The target was a nucleotidyltransferase from Methylobacteriaceae.

Target sequence: MRHSPMSDPKPMRKARGSPFPDDLTERGVRAFLDRIGGHYPIREVFLFGSRARGTHQADSDADLAIVLDGDSADRSRVSGEMAEIAFDILMETGLLVQALPLWESEWRDTERFPNPLLIESIRRDGARL

Starting minibinder sequence: MRRRAYFSEEDWDYLEDQIRTGKIDSKSEFIRRFREIVRNNPGIDLEAARRRFVAWMLFFYQQ

The two are predicted to dock like this:
Amino acid sequence: MRHSPMSDPKPMRKARGSPFPDDLTERGVRAFLDRIGGHYPIREVFLFGSRARGTHQADSDADLAIVLDGDSADRSRVSGEMAEIAFDILMETGLLVQALPLWESEWRDTERFPNPLLIESIRRDGARL
Amino acid sequence: MRRRAYFSEEDWDYLEDQIRTGKIDSKSEFIRRFREIVRNNPGIDLEAARRRFVAWMLFFYQQ
């Protein structure tokens, strides 16, 4: 007898009242953004990846695109600074935030970013926070 | 015999070697193992873990 997989409907992005798929994501992401607020000229933030698509596991990371005003700067330095904060959020909440700093110039012209298809996917499927 | 440190610099070096040689071949596998290490070693040297975490995140950003 064939087991009929009622495929769980793949979780869609949550209703517009909450861009977060669950309470852990909301707590960890809000804590992360609160810690980086005031230190960077943030224009927009997107949740992307499996948590935005609703295909995540409980211990999946939370992928954030952090779009900064202006032209690109030292991405390695900014990424390292954000990773230090992400470590603190991981210890506090259990959520691993993976922050990707992007600049407005790359956002507008994706060929300026080494992986333009990633930016295109964030525009298509990301949840604006 | 019990080790004095839960997760020593030599243990970190071994994990790094597995990544560098391709035995751990993805960022998600590294992150999964890192979570397990921190969860299973409550006495871990957090400053050492922070330094390794940041270095690995930067390494994977270049990939």

All structures and binding effects described here were inferred by computation, and none was observed experimentally.

## Mutant 1: F53Q

F53Q caused a large decrease in predicted affinity. In the starting design, F53 projected from the binder's third helix against target residues A83, F87 and L96. With glutamine there, the binder could no longer be placed reliably on the target. A polar amide was probably a poor substitute for an aromatic ring on this nonpolar patch. The starting design remained the incumbent, the best design so far.

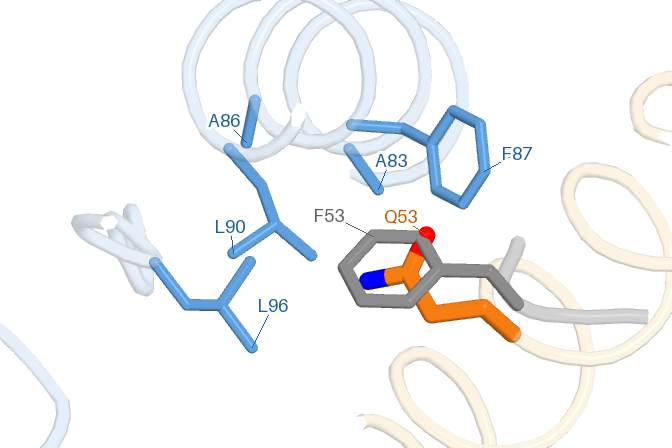
F53Q near target residues A83, F87 and L96, with the old side chain in gray, the new one in orange and the target's residues in blue. Here and below, any dashes link polar atoms that lie close in one sampled model; the text goes by what most predictions agree on, which may be fewer bonds.

## Mutant 2: I31M

Predicted affinity increased with I31M. Both isoleucine and methionine at this position in the binder's second helix lay against target L96, so the differences arose elsewhere: binder F53 gained contact with target A86, while binder R35 lost its hydrogen bond to the backbone of target D59. The flexible, unbranched methionine may have let the neighboring hydrophobic groups settle more closely. This mutant became the incumbent.

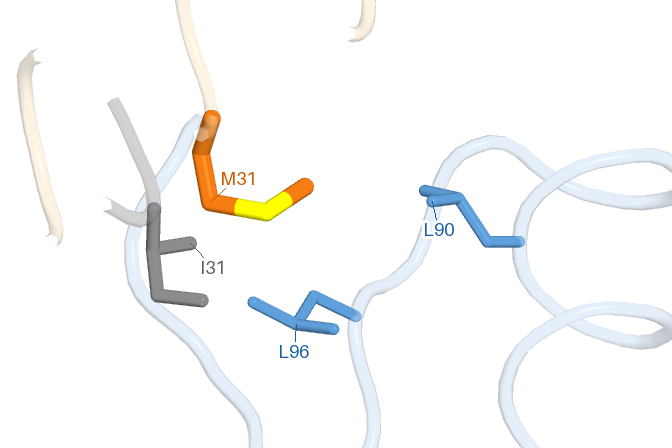
I31M beside target residues L90 and L96.

## Mutant 3: R50L+Y61T

With R50L+Y61T, predicted affinity decreased sharply. In the incumbent, binder R50 in the third helix rested against target E84 and F87, formed salt bridges with E84 and D88, and hydrogen-bonded to the E84 backbone. Binder Y61, near the end of that helix, only grazed target S79, Q98, A99 and L100. The mutant had no dependable binding arrangement. Removing a positive charge beside acidic residues was a plausible cause, though the effect of threonine could not be separated. Neither mutation was kept.

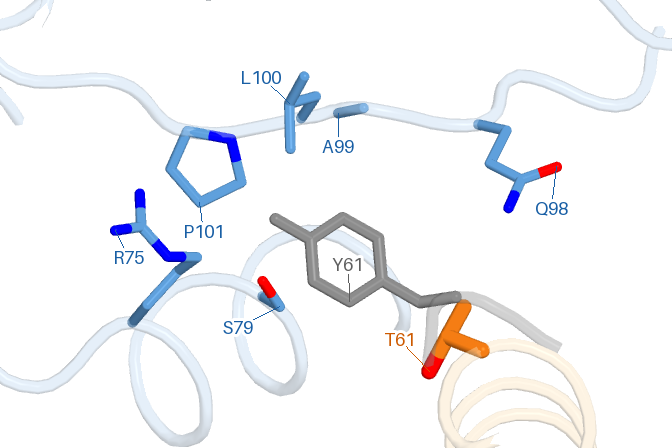
Y61T, laid onto the earlier design's pose, near target residues S79, Q98, A99 and L100.

## Mutant 4: R50L+Y61R

R50L+Y61R also produced a large decrease in predicted affinity. Again the model could not settle on a bound position, and an arginine at binder position 61 did not make up for the one removed at 50. The shared leucine, unable to pair with target E84 or D88, was the likelier culprit, but both mutants had also lost Y61. The incumbent stood.

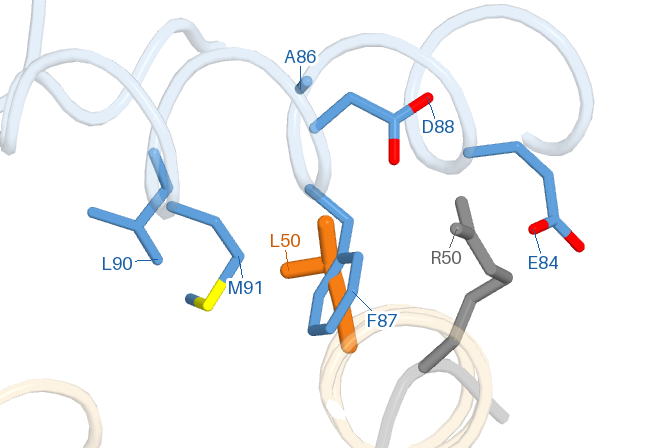
R50L, laid onto the earlier design's pose, near target residues E84, F87 and D88.

## Mutant 5: F34W

F34W decreased predicted affinity and was not retained. The tryptophan, in the binder's second helix, touched target F87 and L90 just as phenylalanine had, and binder L46 moved into fuller contact with F87. These contacts did not explain the decline, although the larger ring may have been harder to accommodate between the helices.

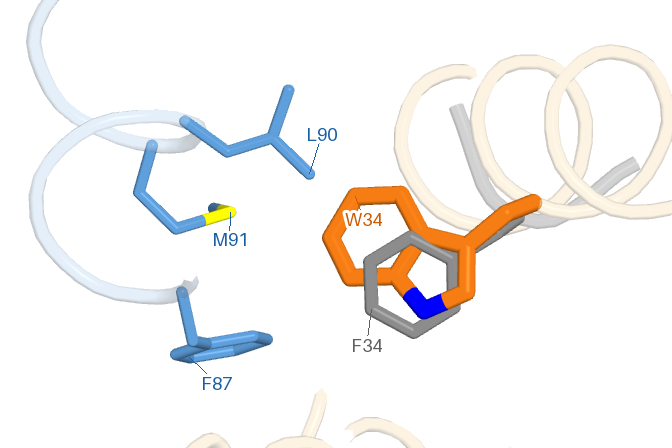
F34W beside target residues F87, L90 and M91.

## Mutant 6: F34L+M57Y

A steep decrease in predicted affinity followed F34L+M57Y. Leucine at binder position 34 lost target F87 and scarcely reached L90. In the third helix, binder M57 had only brushed target A83 and L96, whereas tyrosine pressed against A83 and Q98. Binder S28 gained contact with target D59, but binder R50 lost its hydrogen bond and salt bridge to target E84, and binder F53 lost target A86. Either the smaller leucine or the bulkier tyrosine could have disturbed the fit, and both were dropped.

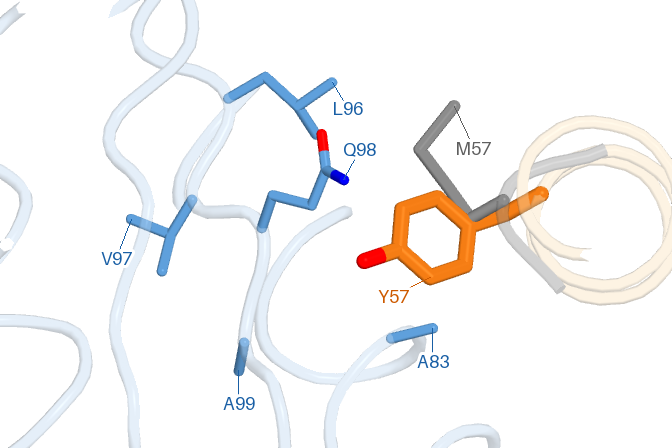
M57Y near target residues A83, L96 and Q98.

## Mutant 7: M31E+F53G

For M31E+F53G, the decrease in predicted affinity was large. Binder M31 had covered target L96, and binder F53 had nestled among target A86, F87, L90 and L96. The mutant yielded no trustworthy model of the complex. Glutamate brought a charge to a hydrophobic surface, while glycine removed the ring and tends to destabilize helices, so either could have been responsible. The incumbent was unchanged.

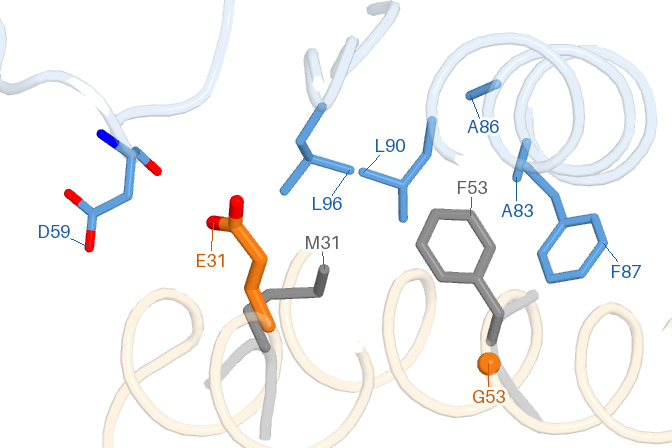
F53G and M31E, laid onto the earlier design's pose, near target residues A86, F87, L90 and L96.

## Mutant 8: A49V+V54I

Predicted affinity decreased with A49V+V54I. Each enlarged side chain in the binder's third helix kept its partners, V49 meeting target F87 and I54 meeting target A83 and E84. Around them, contacts lapsed between binder F34 and target L90, binder R50 and target E84, and binder F53 and target A86. Added bulk at one or both positions may have held the helix slightly off the target. The pair was discarded.

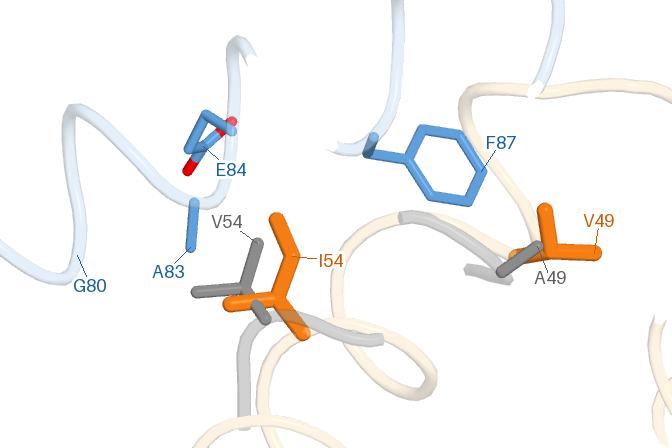
V54I and A49V beside target residues G80, A83, E84 and F87.

## Mutant 9: M57K

M57K decreased predicted affinity by a wide margin. Where methionine had lightly touched target A83 and L96, lysine lay along target Q98 and hydrogen-bonded to it and to the backbone of target V97. Meanwhile binder K27 lost its own hydrogen bond to Q98, binder R50 lost its salt bridge with target E84, and binder F53 lost target A86. The new bonds may not have repaid the cost of partly burying a charge and displacing existing interactions. Methionine stayed.

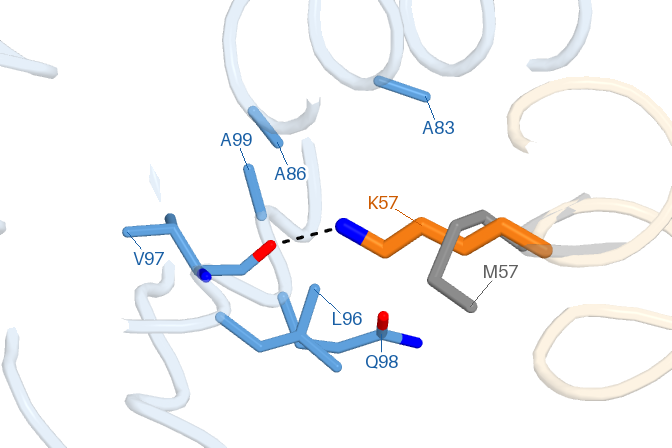
M57K near target residues A83, L96, V97 and Q98.

## Mutant 10: L46M+A49P

L46M+A49P led to a large decrease in predicted affinity. Methionine at binder position 46 engaged target F87 more fully than leucine had, but proline at 49 gave up alanine's contact with that ring and found no lasting alternative. Proline lacks a backbone amide hydrogen and may have distorted the third helix, though methionine could also have contributed. Neither was carried forward.

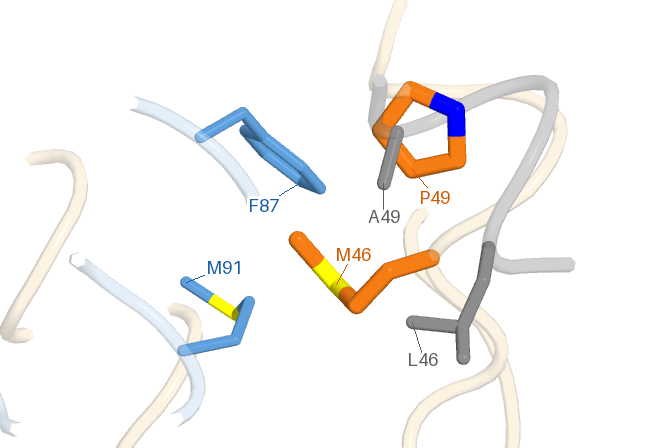
L46M and A49P near target residues F87 and M91.

## Mutant 11: R50H+F53W

Predicted affinity decreased greatly with R50H+F53W. No convincing bound arrangement remained to compare with the incumbent's. Histidine, shorter than arginine and mostly uncharged, was presumably a poor partner for target E84 and D88, and tryptophan may have been too large for the space among target A86, F87, L90 and L96. Their effects were not separable, and the incumbent held.

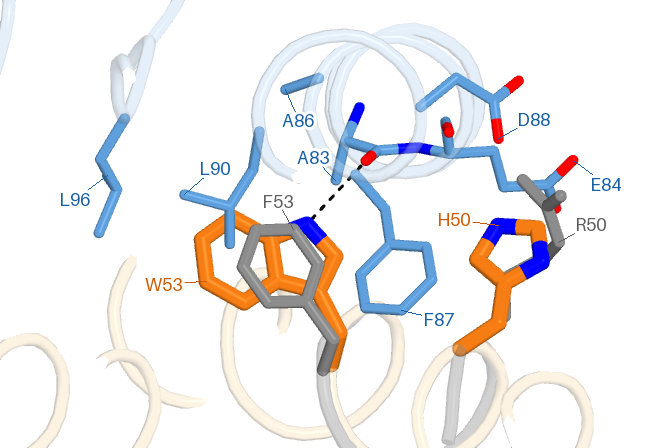
F53W and R50H near target residues E84, A86, F87, D88, L90 and L96.

## Mutant 12: W12I+R50K

W12I+R50K increased predicted affinity. Position 12, in the binder's first helix, made no persistent target contact before or after. Lysine at 50 still rested against target E84 and F87 and kept the salt bridge with D88, while giving up arginine's hydrogen bond and salt bridge to E84. Those bonds were therefore apparently dispensable.

Binder S28 gained contact with target D59, and binder R35 came against target L90, moving its hydrogen bond from the backbone of target G94 to that of L90. Binder F34 lost contact with target F87 and L90. The gain could not be assigned to either mutation alone, and both entered the new incumbent.

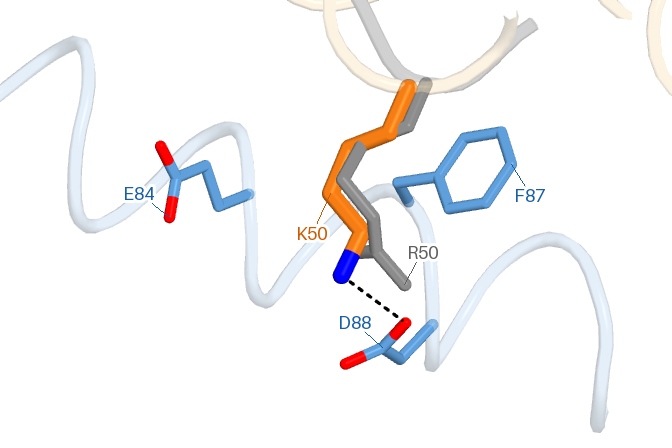
R50K beside target residues E84, F87 and D88.

## Mutant 13: F60W

The mutation F60W brought a large decrease in predicted affinity. Binder F60, late in the third helix, had only skimmed target Q98, and tryptophan made no sustained target contact. Binder F34 and A49 gained contact with target F87, but binder S28 lost target D59 and binder R35 lost both its contact and its hydrogen bond with target L90. The effect seemed indirect, perhaps through altered packing of the binder's helices. Phenylalanine was retained.

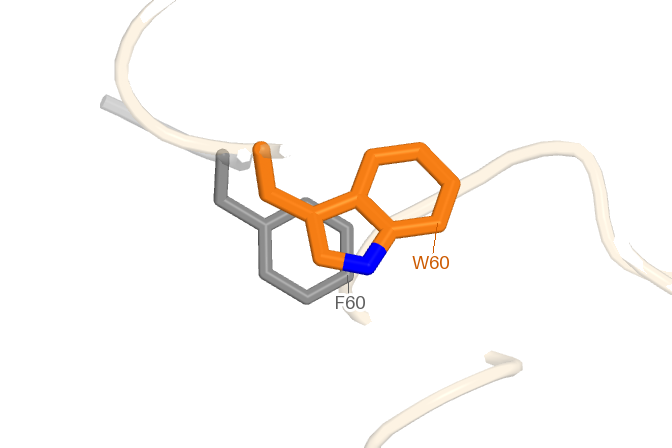
F60W, with no target residue close enough to be drawn.

## Mutant 14: L46M+F53Y

With L46M+F53Y, predicted affinity decreased substantially. Binder M46 reached target F87 and M91, where leucine had been only marginally in touch with F87. Binder Y53 kept target F87 and L96 but lost A86 and L90. Binder K27 also lost its salt bridge with target D61, and binder S28 its contact with target D59. The tyrosine hydroxyl plausibly fitted poorly in the nonpolar site, although L46M had now appeared in two unfavorable mutants and could not be cleared. The incumbent remained.

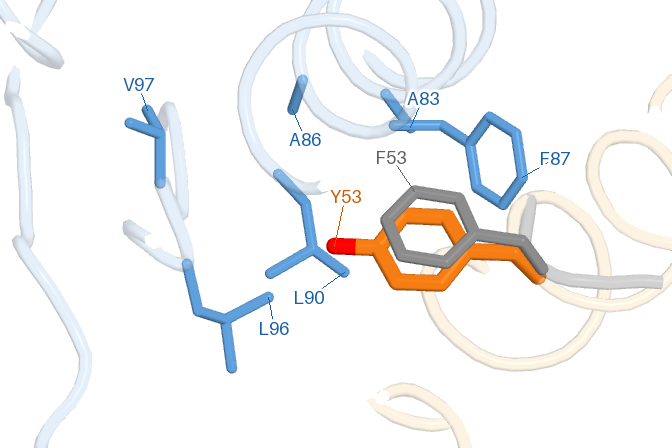
F53Y among target residues A86, F87, L90 and L96.

## Mutant 15: L46F+F60L

A decrease in predicted affinity accompanied L46F+F60L. Phenylalanine at binder position 46 spread over target F87 and M91, leucine at 60 lost the faint contact with target Q98, and binder F53 again lost target A86. Extra coverage at 46 may have come at the expense of the fit around F53, or the binder may have needed the ring at 60. Both mutations were set aside.

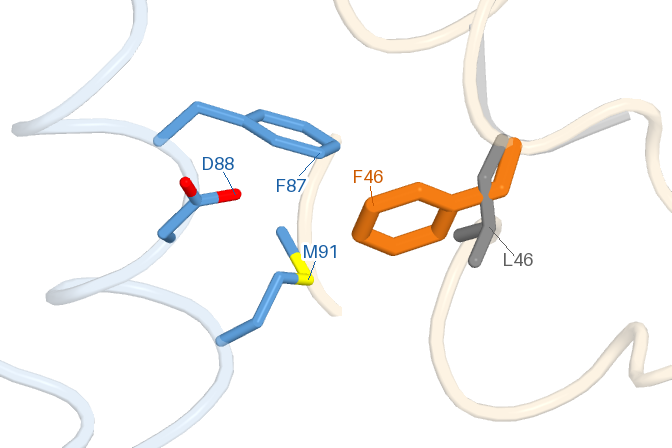
L46F near target residues F87, D88 and M91.

## Mutant 16: S8G+E10R

Predicted affinity increased with S8G+E10R. Both positions lay in the binder's first helix and had no steady contact with the target in either design, so the contacts offered no explanation. A change in the binder's conformation or overall charge was possible. This mutant became the incumbent.

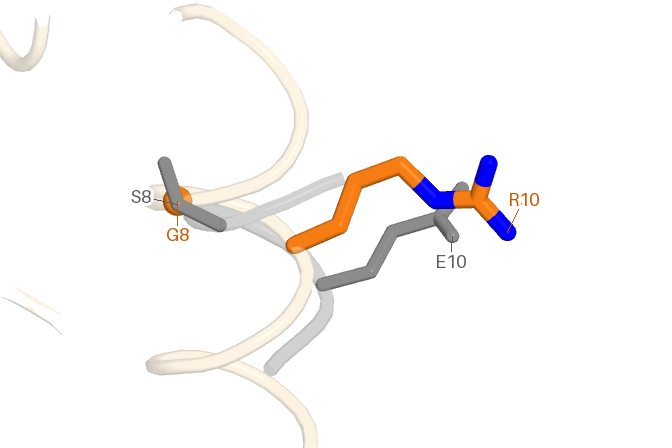
S8G and E10R, with no target residue close enough to be drawn.

## The resulting design

The best design overall carried S8G+E10R+W12I+I31M+R50K. Its predicted affinity was far higher than that of the starting design, and its interface was modelled with confidence.

Final sequence: MRRRAYFGERDIDYLEDQIRTGKIDSKSEFMRRFREIVRNNPGIDLEAAKRRFVAWMLFFYQQ

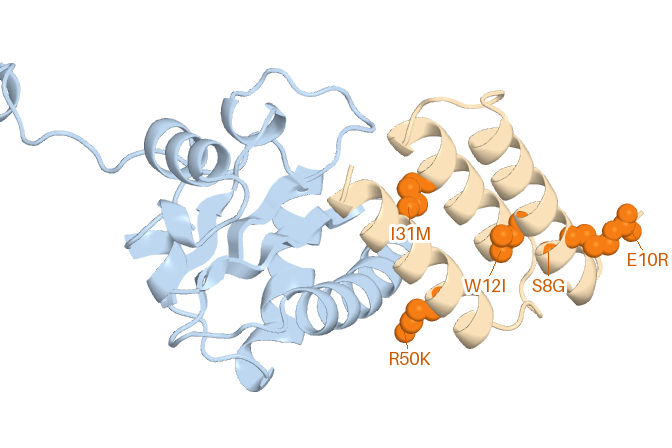
The whole final complex, with the target in pale blue, the binder in pale orange and the side chains that differ from the start as orange spheres.

## What the predictions favored

The predictions favored a closely fitted hydrophobic center, supplied by the binder's second and third helices. Binder F53 sat among target A86, F87, L90 and L96, and every mutant that replaced it fared far worse, although only glutamine was tested alone. Methionine was preferred to isoleucine at binder position 31, over target L96. Binder V38 covered target M91, and binder L46 covered target F87. Binder V54, M57, L58 and Y61 extended the interface across target S79, G80, A83, Q98 and L100.

At the rim, the models favored a long, positively charged side chain at binder position 50, lying along target F87 and pairing with D88. Lysine and arginine both served, whereas the mutants containing leucine or histidine lost a reliable bound position. In the final model, binder K27 bonded to target D61 and Q98, binder S28 to the backbone of target D59, and binder R35 and R39 to the target backbone around L90 and M91, though these binder positions were never varied.

The predictions argued against glutamine at binder position 53, lysine at 57 and tryptophan at 34 or 60. Less directly, paired mutations cautioned against charge at 31, proline at 49 and added bulk at 46, 49, 54 or 57. New local contacts often came with lower predicted affinity, frequently as binder F53 lost target A86, so preserving the fit of the whole interface was favored over adding contacts at any one position.